# Variants of a minibinder against a Bacteroidales polyketide cyclase/dehydrase

The target is a polyketide cyclase/dehydrase from Bacteroidales.

Target sequence: MTTIESTIRQIDYPQQSVYDMLSDLSNIEKVKNMIPEGKVENLVFDTDSISISTPMGAVKLGIVDREEPKMIKFGTQESPVPFSFWVQIMPVTEATSKMKLTIKAELNSFIAGMVKKPLQEGIEKIADALQMIRYE

Starting binder sequence: SSKRVYLRFILYLLGAVQPVERYVRIYRNAMASPNEEETDEDKLARARRLFQKVLAEFRAVLAQ

Predicted complex (target, then binder):
């Protein structure tokens, strides 16, 4: 079992505002026209899930657990490898919060050493993006 | 823009799944190879090279 955690990020928005935006994947509707042509095909999404086809293959993720307002957990669907990603949101003030991201995946030892660093880089990039969202 | 960084979040997250999912297929295919001249070490070396390509593609996604 491989576990990857982001650094903790301060978010200049209330805990509930962060939760509301991230717990609803139908928000993809607002950005789907910005996806470069040919990068993603067969995009399907709703409040709970997203699936796409890419040149590297199909990817399907769904929200598997919600602990409003403090946690949202995503998991792979129709996958031979369990992959989980979750966002923990903690209040700091009434108007601010902090966030930590975690990836957990079952990887054999042959591969684990090869993926840890790229996944660590990836989770920090995800955290960078989440930190820059306006949770309005 | 906030919409662009939300999209980046989505694309990076989906992109992080692929290395995890693809290693199983690459490993399984390499180890099931009918090539009688390949040792297990040869099969694993080939699997590692293919997996490095998957990781390079992931890093390219993150660079966007």
């Amino acid at each position: 079992m491989t576990t990857i955690e982001s650094t903790i990020r301060q978010i200049d928005y209330p805990q509930q505002s962060v939760y509301d935006m991230l717990s609803d994947l139908s928000n993809i509707e607002k950005v789907k026209n910005m996806i470069p042509e040919g990068k993603v095909e067969n995009l399907v999404f709703d409040t709970d899930s997203i699936s796409i086809s890419t040149p590297m293959g199909a990817v399907k993720l769904g929200i598997v657990d919600r602990e409003e307002p403090k946690m949202i957990k995503f998991g792979t669907q129709e996958s031979p490898v369990p992959f989980s990603f979750w966002v923990q949101i903690m209040p700091v003030t009434e108007a601010t919060s902090k966030m930590k991201l975690t990836i957990k995946a079952e990887l054999n030892s042959f591969i684990a050493g090869m993926v840890k660093k790229p996944l660590q880089e990836g989770i920090e990039k995800i955290a960078d993006a989440l930190q820059m969202i306006r949770y309005e | 823009s906030s919409k662009r960084v939300y999209l980046r979040f989505i694309l990076y997250l989906l992109g992080a799944v692929q290395p995890v999912e693809r290693y199983v297929r690459i490993y399984r295919n390499a180890m099931a190879s009918p090539n009688e001249e390949e040792t297990d070490e040869d099969k694993l070396a080939r699997a590692r090279r293919l997996f490095q390509k998957v990781l390079a593609e992931f890093r390219a996604v993150l660079a966007q």

Nothing here has been measured at the bench, and all structures and effects on binding are computed predictions.

## Tyr23Ser

Tyr23Ser, in the binder's first helix, is predicted to be beneficial relative to the starting design. The tyrosine lies against target Val81, Leu107 and Ile111 and hydrogen bonds to the backbone of target Glu106, whereas the serine only grazes target Ile111 and Val115. Lost contacts do not explain a gain, although the ring may be too bulky for this site. The candidate becomes the running best.

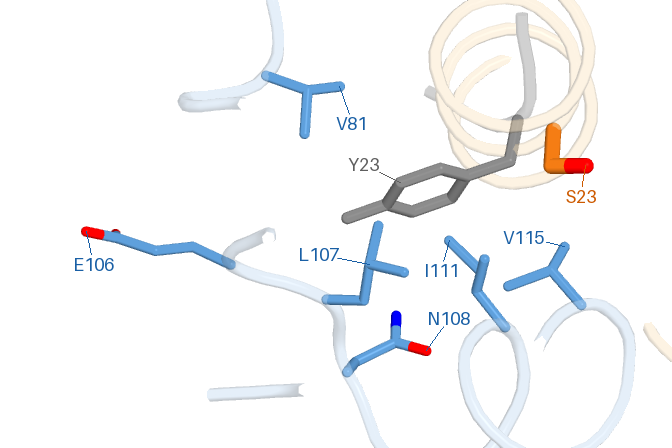
Tyr23Ser is shown with the old side chain in gray, the new one in orange, and target residues including Val81, Glu106, Leu107 and Ile111 in blue. These views use one predicted model apiece and draw its polar contacts as dashes; the description keeps to bonds found in a majority of the models.

## Val5Gly

With Val5Gly, predicted binding is unchanged. Binder Val5, near the start of the first helix, rests on target Met132 and Ile133, and glycine keeps only faint contact there. Binder Ser2 and Arg4 gain contacts with the same target residues, which may compensate. The change is not kept.

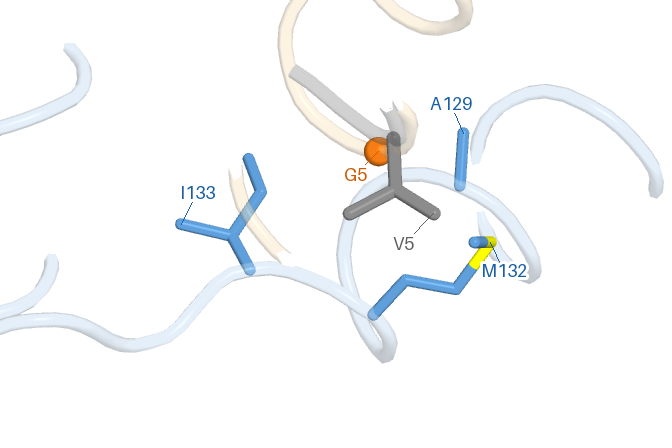
Val5Gly is shown beside target Ala129, Met132 and Ile133.

## Tyr12Gly

Tyr12Gly is expected to hurt. In the first helix, the tyrosine covers target Lys125 and Ile126, while glycine scarcely reaches Ile126. Neighboring binder Leu13 also loses target Ile126, although it gains Phe74. The likely cost is the uncovered nonpolar surface, perhaps compounded by glycine's low helix propensity. The running best retains Tyr12.

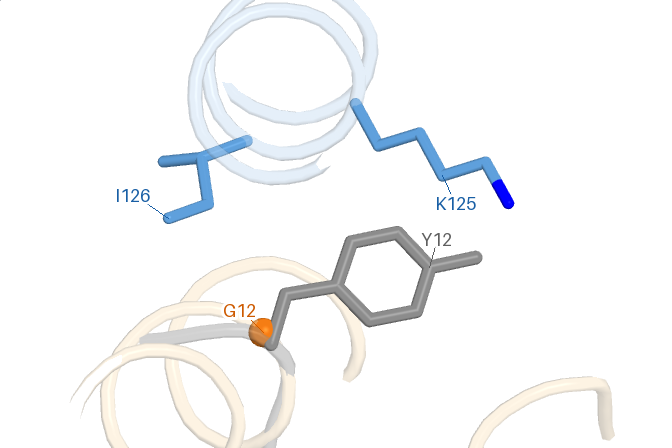
Tyr12Gly is shown with target Lys125 and Ile126.

## Arg22Gln + Phe51Ile

Arg22Gln + Phe51Ile gives a predicted gain. In the first helix, Gln22 preserves the arginine's contact with target Met56 and adds a hydrogen bond to its backbone. In the second helix, Phe51 touches target Phe110 and Met114, and the smaller isoleucine keeps only Met114.

Binder Ala47 now meets target Phe110 and binder Leu55 reaches target Val115, so removing the ring may let the second helix settle more comfortably. This candidate alone cannot divide the credit, and both changes enter the running best.

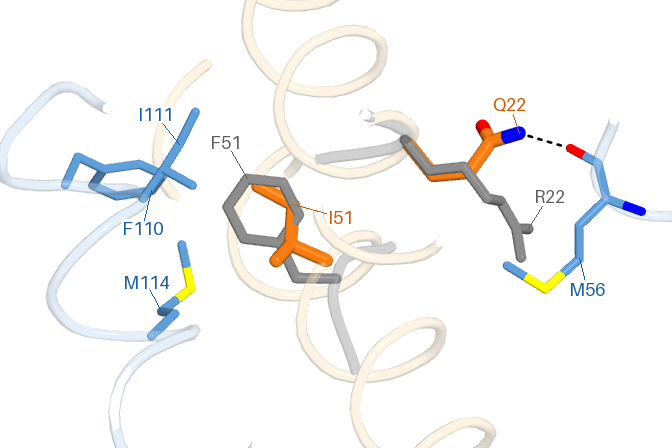
Arg22Gln + Phe51Ile is shown with target Met56, Phe110, Ile111 and Met114.

## Leu7Lys + Val17Leu

Predicted binding is reduced by Leu7Lys + Val17Leu, both in the first helix. Binder Leu7 sits against a hydrophobic patch of target Val31, Met34 and Ile35. The lysine keeps Met34 and reaches Ile28, but gives up the rest. Binder Leu17 touches the same target residues as the valine: Val59, Leu61, Thr76 and Phe83.

Placing a charge beside a nonpolar patch is a plausible cause, but the changes are not tested separately. Neither is carried forward.

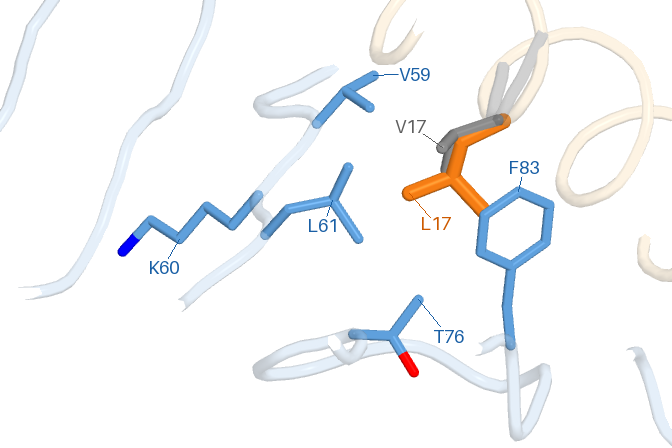
Val17Leu is shown among target Val59, Leu61, Thr76 and Phe83.

## Gln22Arg

Gln22Arg, which restores the starting residue, is predicted to be neutral. The arginine still lies against target Met56 but makes no hydrogen bond to its backbone. That bond therefore seems to matter little, which points to Phe51Ile as the main source of the earlier paired gain. The running best keeps Gln22.

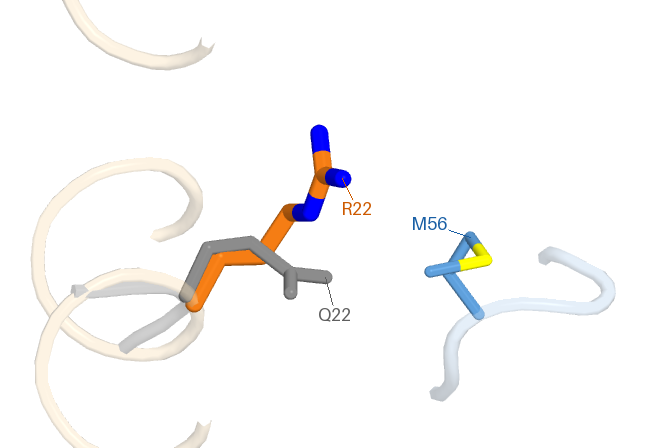
Gln22Arg is shown next to target Met56.

## Val5Ala

Val5Ala is expected neither to help nor to hurt. Alanine maintains the valine's contacts with target Met132 and Ile133. Together with the glycine result, this suggests that the site asks little of the side chain. Binder Val5 stays.

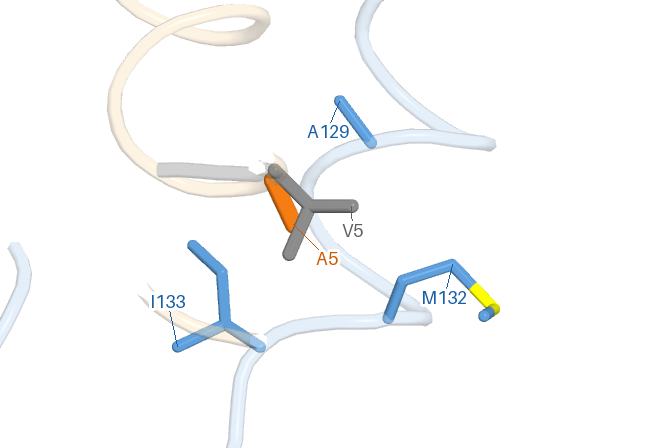
Val5Ala is shown with target Ala129, Met132 and Ile133.

## Arg4Asn

Arg4Asn brings no predicted gain or loss. Near the binder's amino terminus, the arginine only brushes target Met34, and the shorter, uncharged asparagine makes fuller contact with it. Neither that contact nor the charge appears important, and the change is not adopted.

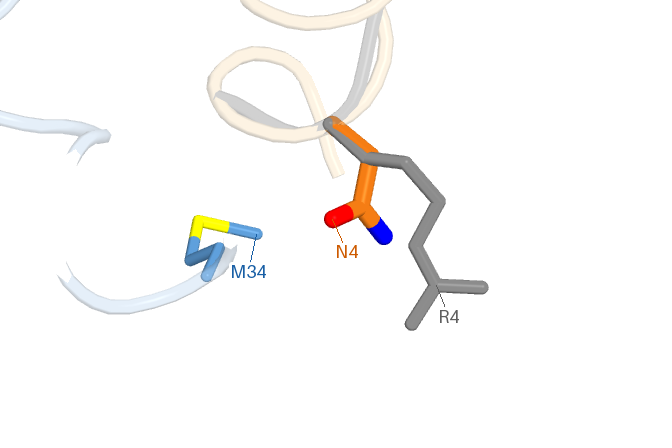
Arg4Asn is shown beside target Met34.

## Leu13Val + Val20Tyr

Leu13Val + Val20Tyr is predicted to destabilize the complex severely. Both positions face the target's strands from the first helix. Shortening binder Leu13 keeps target Phe85 and Ile126 but loses Leu61. Binder Val20 fits against target Phe83, Leu107 and Leu119. The tyrosine leaves Leu119, spreads onto target Val81, Pro82, Ala105 and Glu106, and hydrogen bonds to the backbones of Pro82 and Glu106.

Meanwhile, binder Glu21 and Arg28 lose their contacts with target Pro80. The large ring may displace its neighbors while Val13 underfills its site, though either change could dominate. Both are discarded.

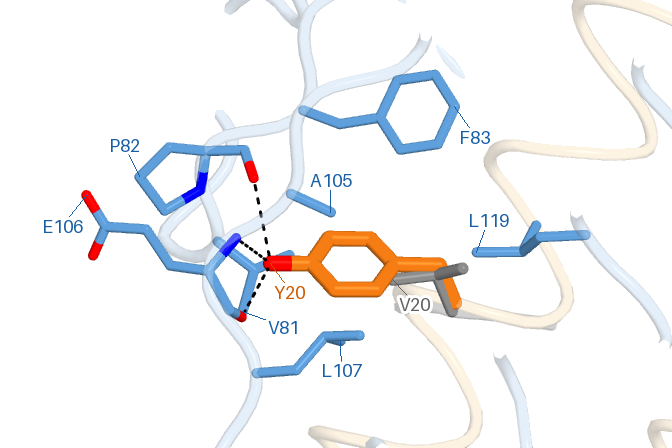
Val20Tyr is shown with target Val81, Pro82, Phe83, Glu106, Leu107 and Leu119.

## Pro19Leu + Leu55Ile

Pro19Leu + Leu55Ile is predicted to stabilize the complex. Binder Pro19 has no lasting contact with the target, whereas leucine reaches the hydrophobic target residues Val115 and Leu119. Replacing proline also restores a backbone NH group, which may regularize the first helix. In the second helix, Ile55 retains target Met114 and Pro118 but releases Val115.

Elsewhere, binder Tyr27 gains target Asn108 and binder Val54 gains target Met56. The proline replacement offers the readier explanation, but its effect is not isolated. Both changes join the running best.

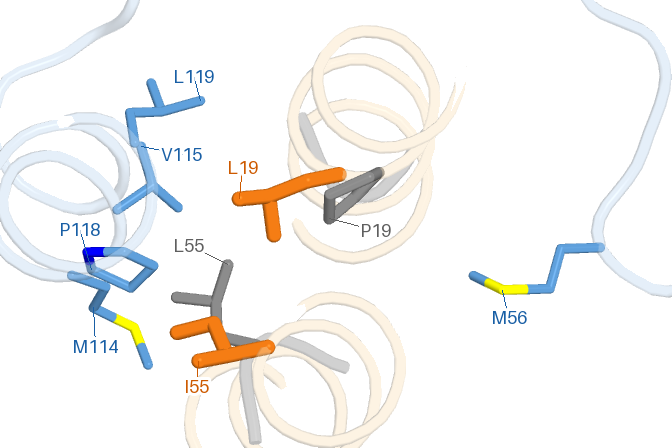
Pro19Leu + Leu55Ile is shown with target Met56, Met114, Val115, Pro118 and Leu119.

## Val17Tyr + Val24Met

Predicted binding stays about the same with Val17Tyr + Val24Met. Binder Tyr17 keeps target Val59, Thr76 and Phe83, adds Leu61 and Val81, and hydrogen bonds to Ser79. Farther along the first helix, Met24 keeps target Ile111 and trades Val81 for Pro82 and Leu107.

Binder Val20, however, loses target Val81 and Leu107, so the larger side chains may mostly take over surface that is already covered. Neither change is kept.

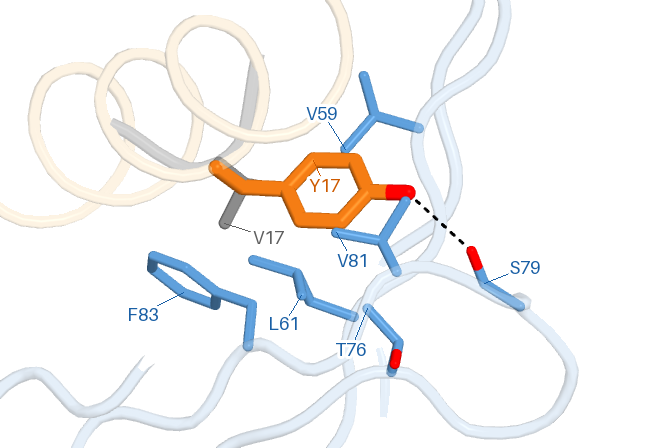
Val17Tyr is shown among target Val59, Leu61, Thr76, Ser79, Val81 and Phe83.

## Val24Ile + Glu57Ile

The combination Val24Ile + Glu57Ile is predicted to be neutral. Binder Ile24 adds target Leu107 to the valine's contacts with Val81 and Ile111. In the second helix, Ile57 rests against target Met56, which the glutamate hardly reaches.

These additions may be offset, since binder Val20 loses target Val81 and Leu107 and binder Val54 loses target Met56. The running best stands.

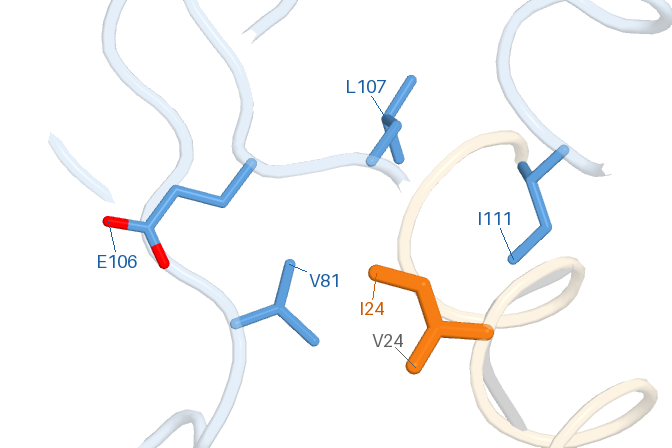
Val24Ile is shown with target Val81, Glu106, Leu107 and Ile111.

## Val5Ala + Tyr6Phe

Val5Ala + Tyr6Phe leaves predicted binding essentially unchanged. Binder Ala5 loses target Ala129 but holds Met132 and Ile133. Binder Phe6 preserves the tyrosine's contacts with target Asn27, Ile28, Val31 and Ile133 and adds Met21. The ring appears sufficient here without its hydroxyl group. The pair is not carried forward.

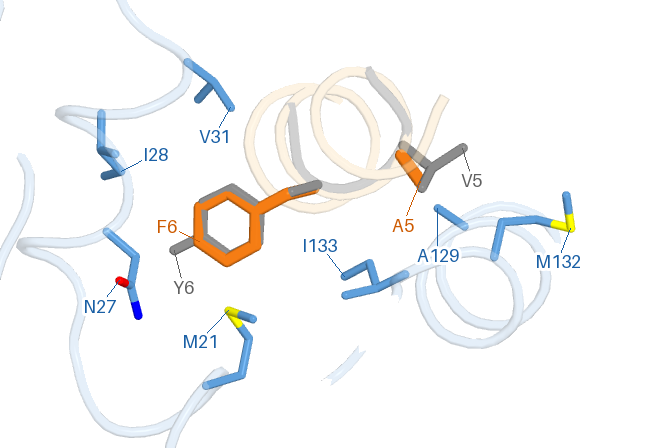
Val5Ala + Tyr6Phe is shown with target Met21, Asn27, Ile28, Val31, Met132 and Ile133.

## Phe9His + Leu14Tyr

Phe9His + Leu14Tyr, both in the first helix, is expected to make little difference. Binder Phe9 contacts target Phe85, Ile126 and Leu130, of which the more polar histidine keeps only Leu130. Binder Tyr14 retains target Ile52 and Val59 and loses Ile50 and Leu61, but forms hydrogen bonds to target Thr54 and the backbone of Gly57.

New polar bonds may balance lost hydrophobic contact, so neither change can be assumed harmless alone. The running best keeps Phe9 and Leu14.

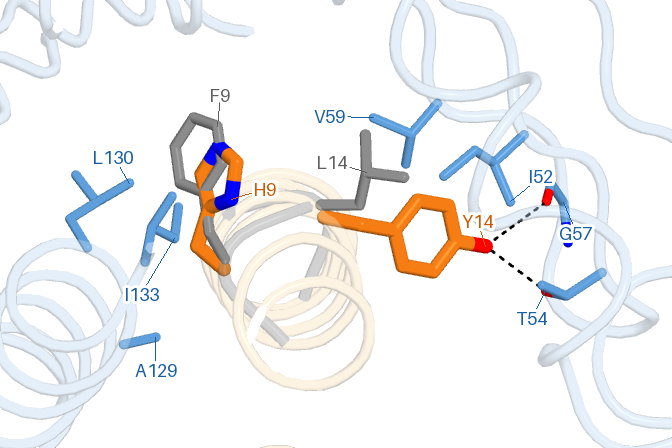
Phe9His + Leu14Tyr is shown with target Ile52, Thr54, Gly57, Val59 and Leu130.

## Val17Ile

No appreciable gain or loss is predicted for Val17Ile. The extra carbon adds target Leu61 to the existing contacts with Val59, Thr76 and Phe83. Binder Leu14 in turn loses that same target leucine, and binder Gln18 loses its close packing with target Thr54, suggesting an even exchange. Binder Val17 is retained.

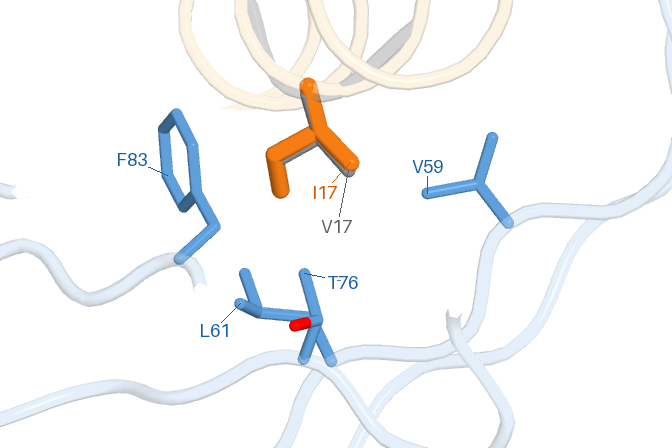
Val17Ile is shown among target Val59, Leu61, Thr76 and Phe83.

## Arg25Lys + Ile55Val

With Arg25Lys + Ile55Val, predicted binding is about the same. Neither basic residue at binder position 25, in the first helix, engages the target consistently. In the second helix, Val55 keeps target Pro118 but no longer reaches Met114, a loss that appears tolerable. Neither change is adopted.

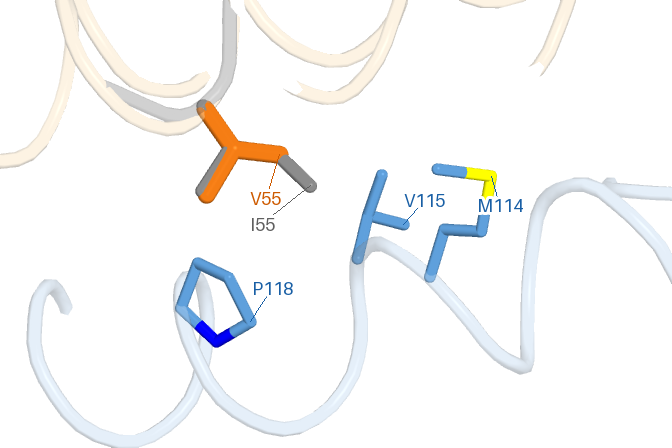
Ile55Val is shown beside target Met114, Val115 and Pro118.

## Pro19Leu + Arg22Gln + Tyr23Ser + Phe51Ile + Leu55Ile

The best design overall carries these five changes. Its predicted binding is greatly improved over the start, and its interface is modelled with confidence.

Final binder sequence: SSKRVYLRFILYLLGAVQLVEQSVRIYRNAMASPNEEETDEDKLARARRLIQKVIAEFRAVLAQ

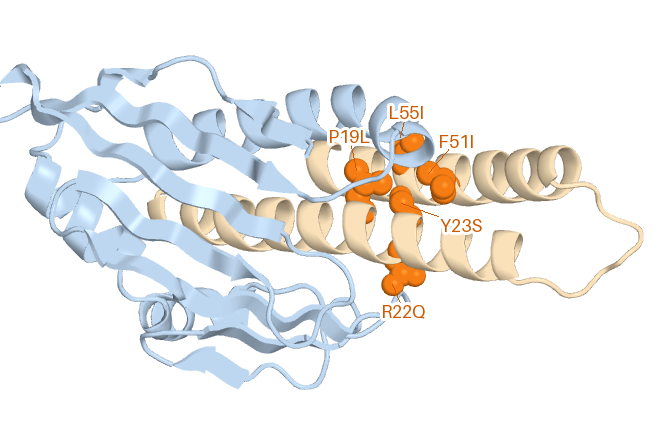
The whole final complex is shown with the target in pale blue, the binder in pale orange, and the side chains that differ from the start as orange spheres.

## What the predictions favor

The predictions favor a first helix with a long hydrophobic face. Binder Tyr6 and Leu7 cover the region around target Val31, and binder Phe9 and Tyr12 lay aromatic rings against target Ile126. Aliphatic binder residues Leu13, Leu14, Val17 and Val20 meet the target's strands. The favored design also has leucine instead of proline at position 19, facing target Val115 and Leu119, and a small residue at 23. Binder Gln18 and Glu21 supply hydrogen bonds to target Thr54 and Ser79, though their contribution is untested.

On the second helix, the favored design places medium-sized aliphatic side chains at positions 51 and 55, against target Met114. Binder Phe58 and Leu62 extend the nonpolar face, and binder Arg59 forms a salt bridge with target Glu121, all likewise untested. Binder positions 4, 5 and 22 tolerate the alternatives tried, and extra bulk at 17 or 24 brings no predicted gain in any candidate.

The predictions argue against glycine at binder position 12, tyrosine at 23 and probably phenylalanine at 51. They also disfavor Leu7Lys + Val17Leu and, most strongly, Leu13Val + Val20Tyr, each judged only as a pair. Overall, side chains sized to the target's nonpolar surface appear to matter more than added contacts or hydrogen bonds.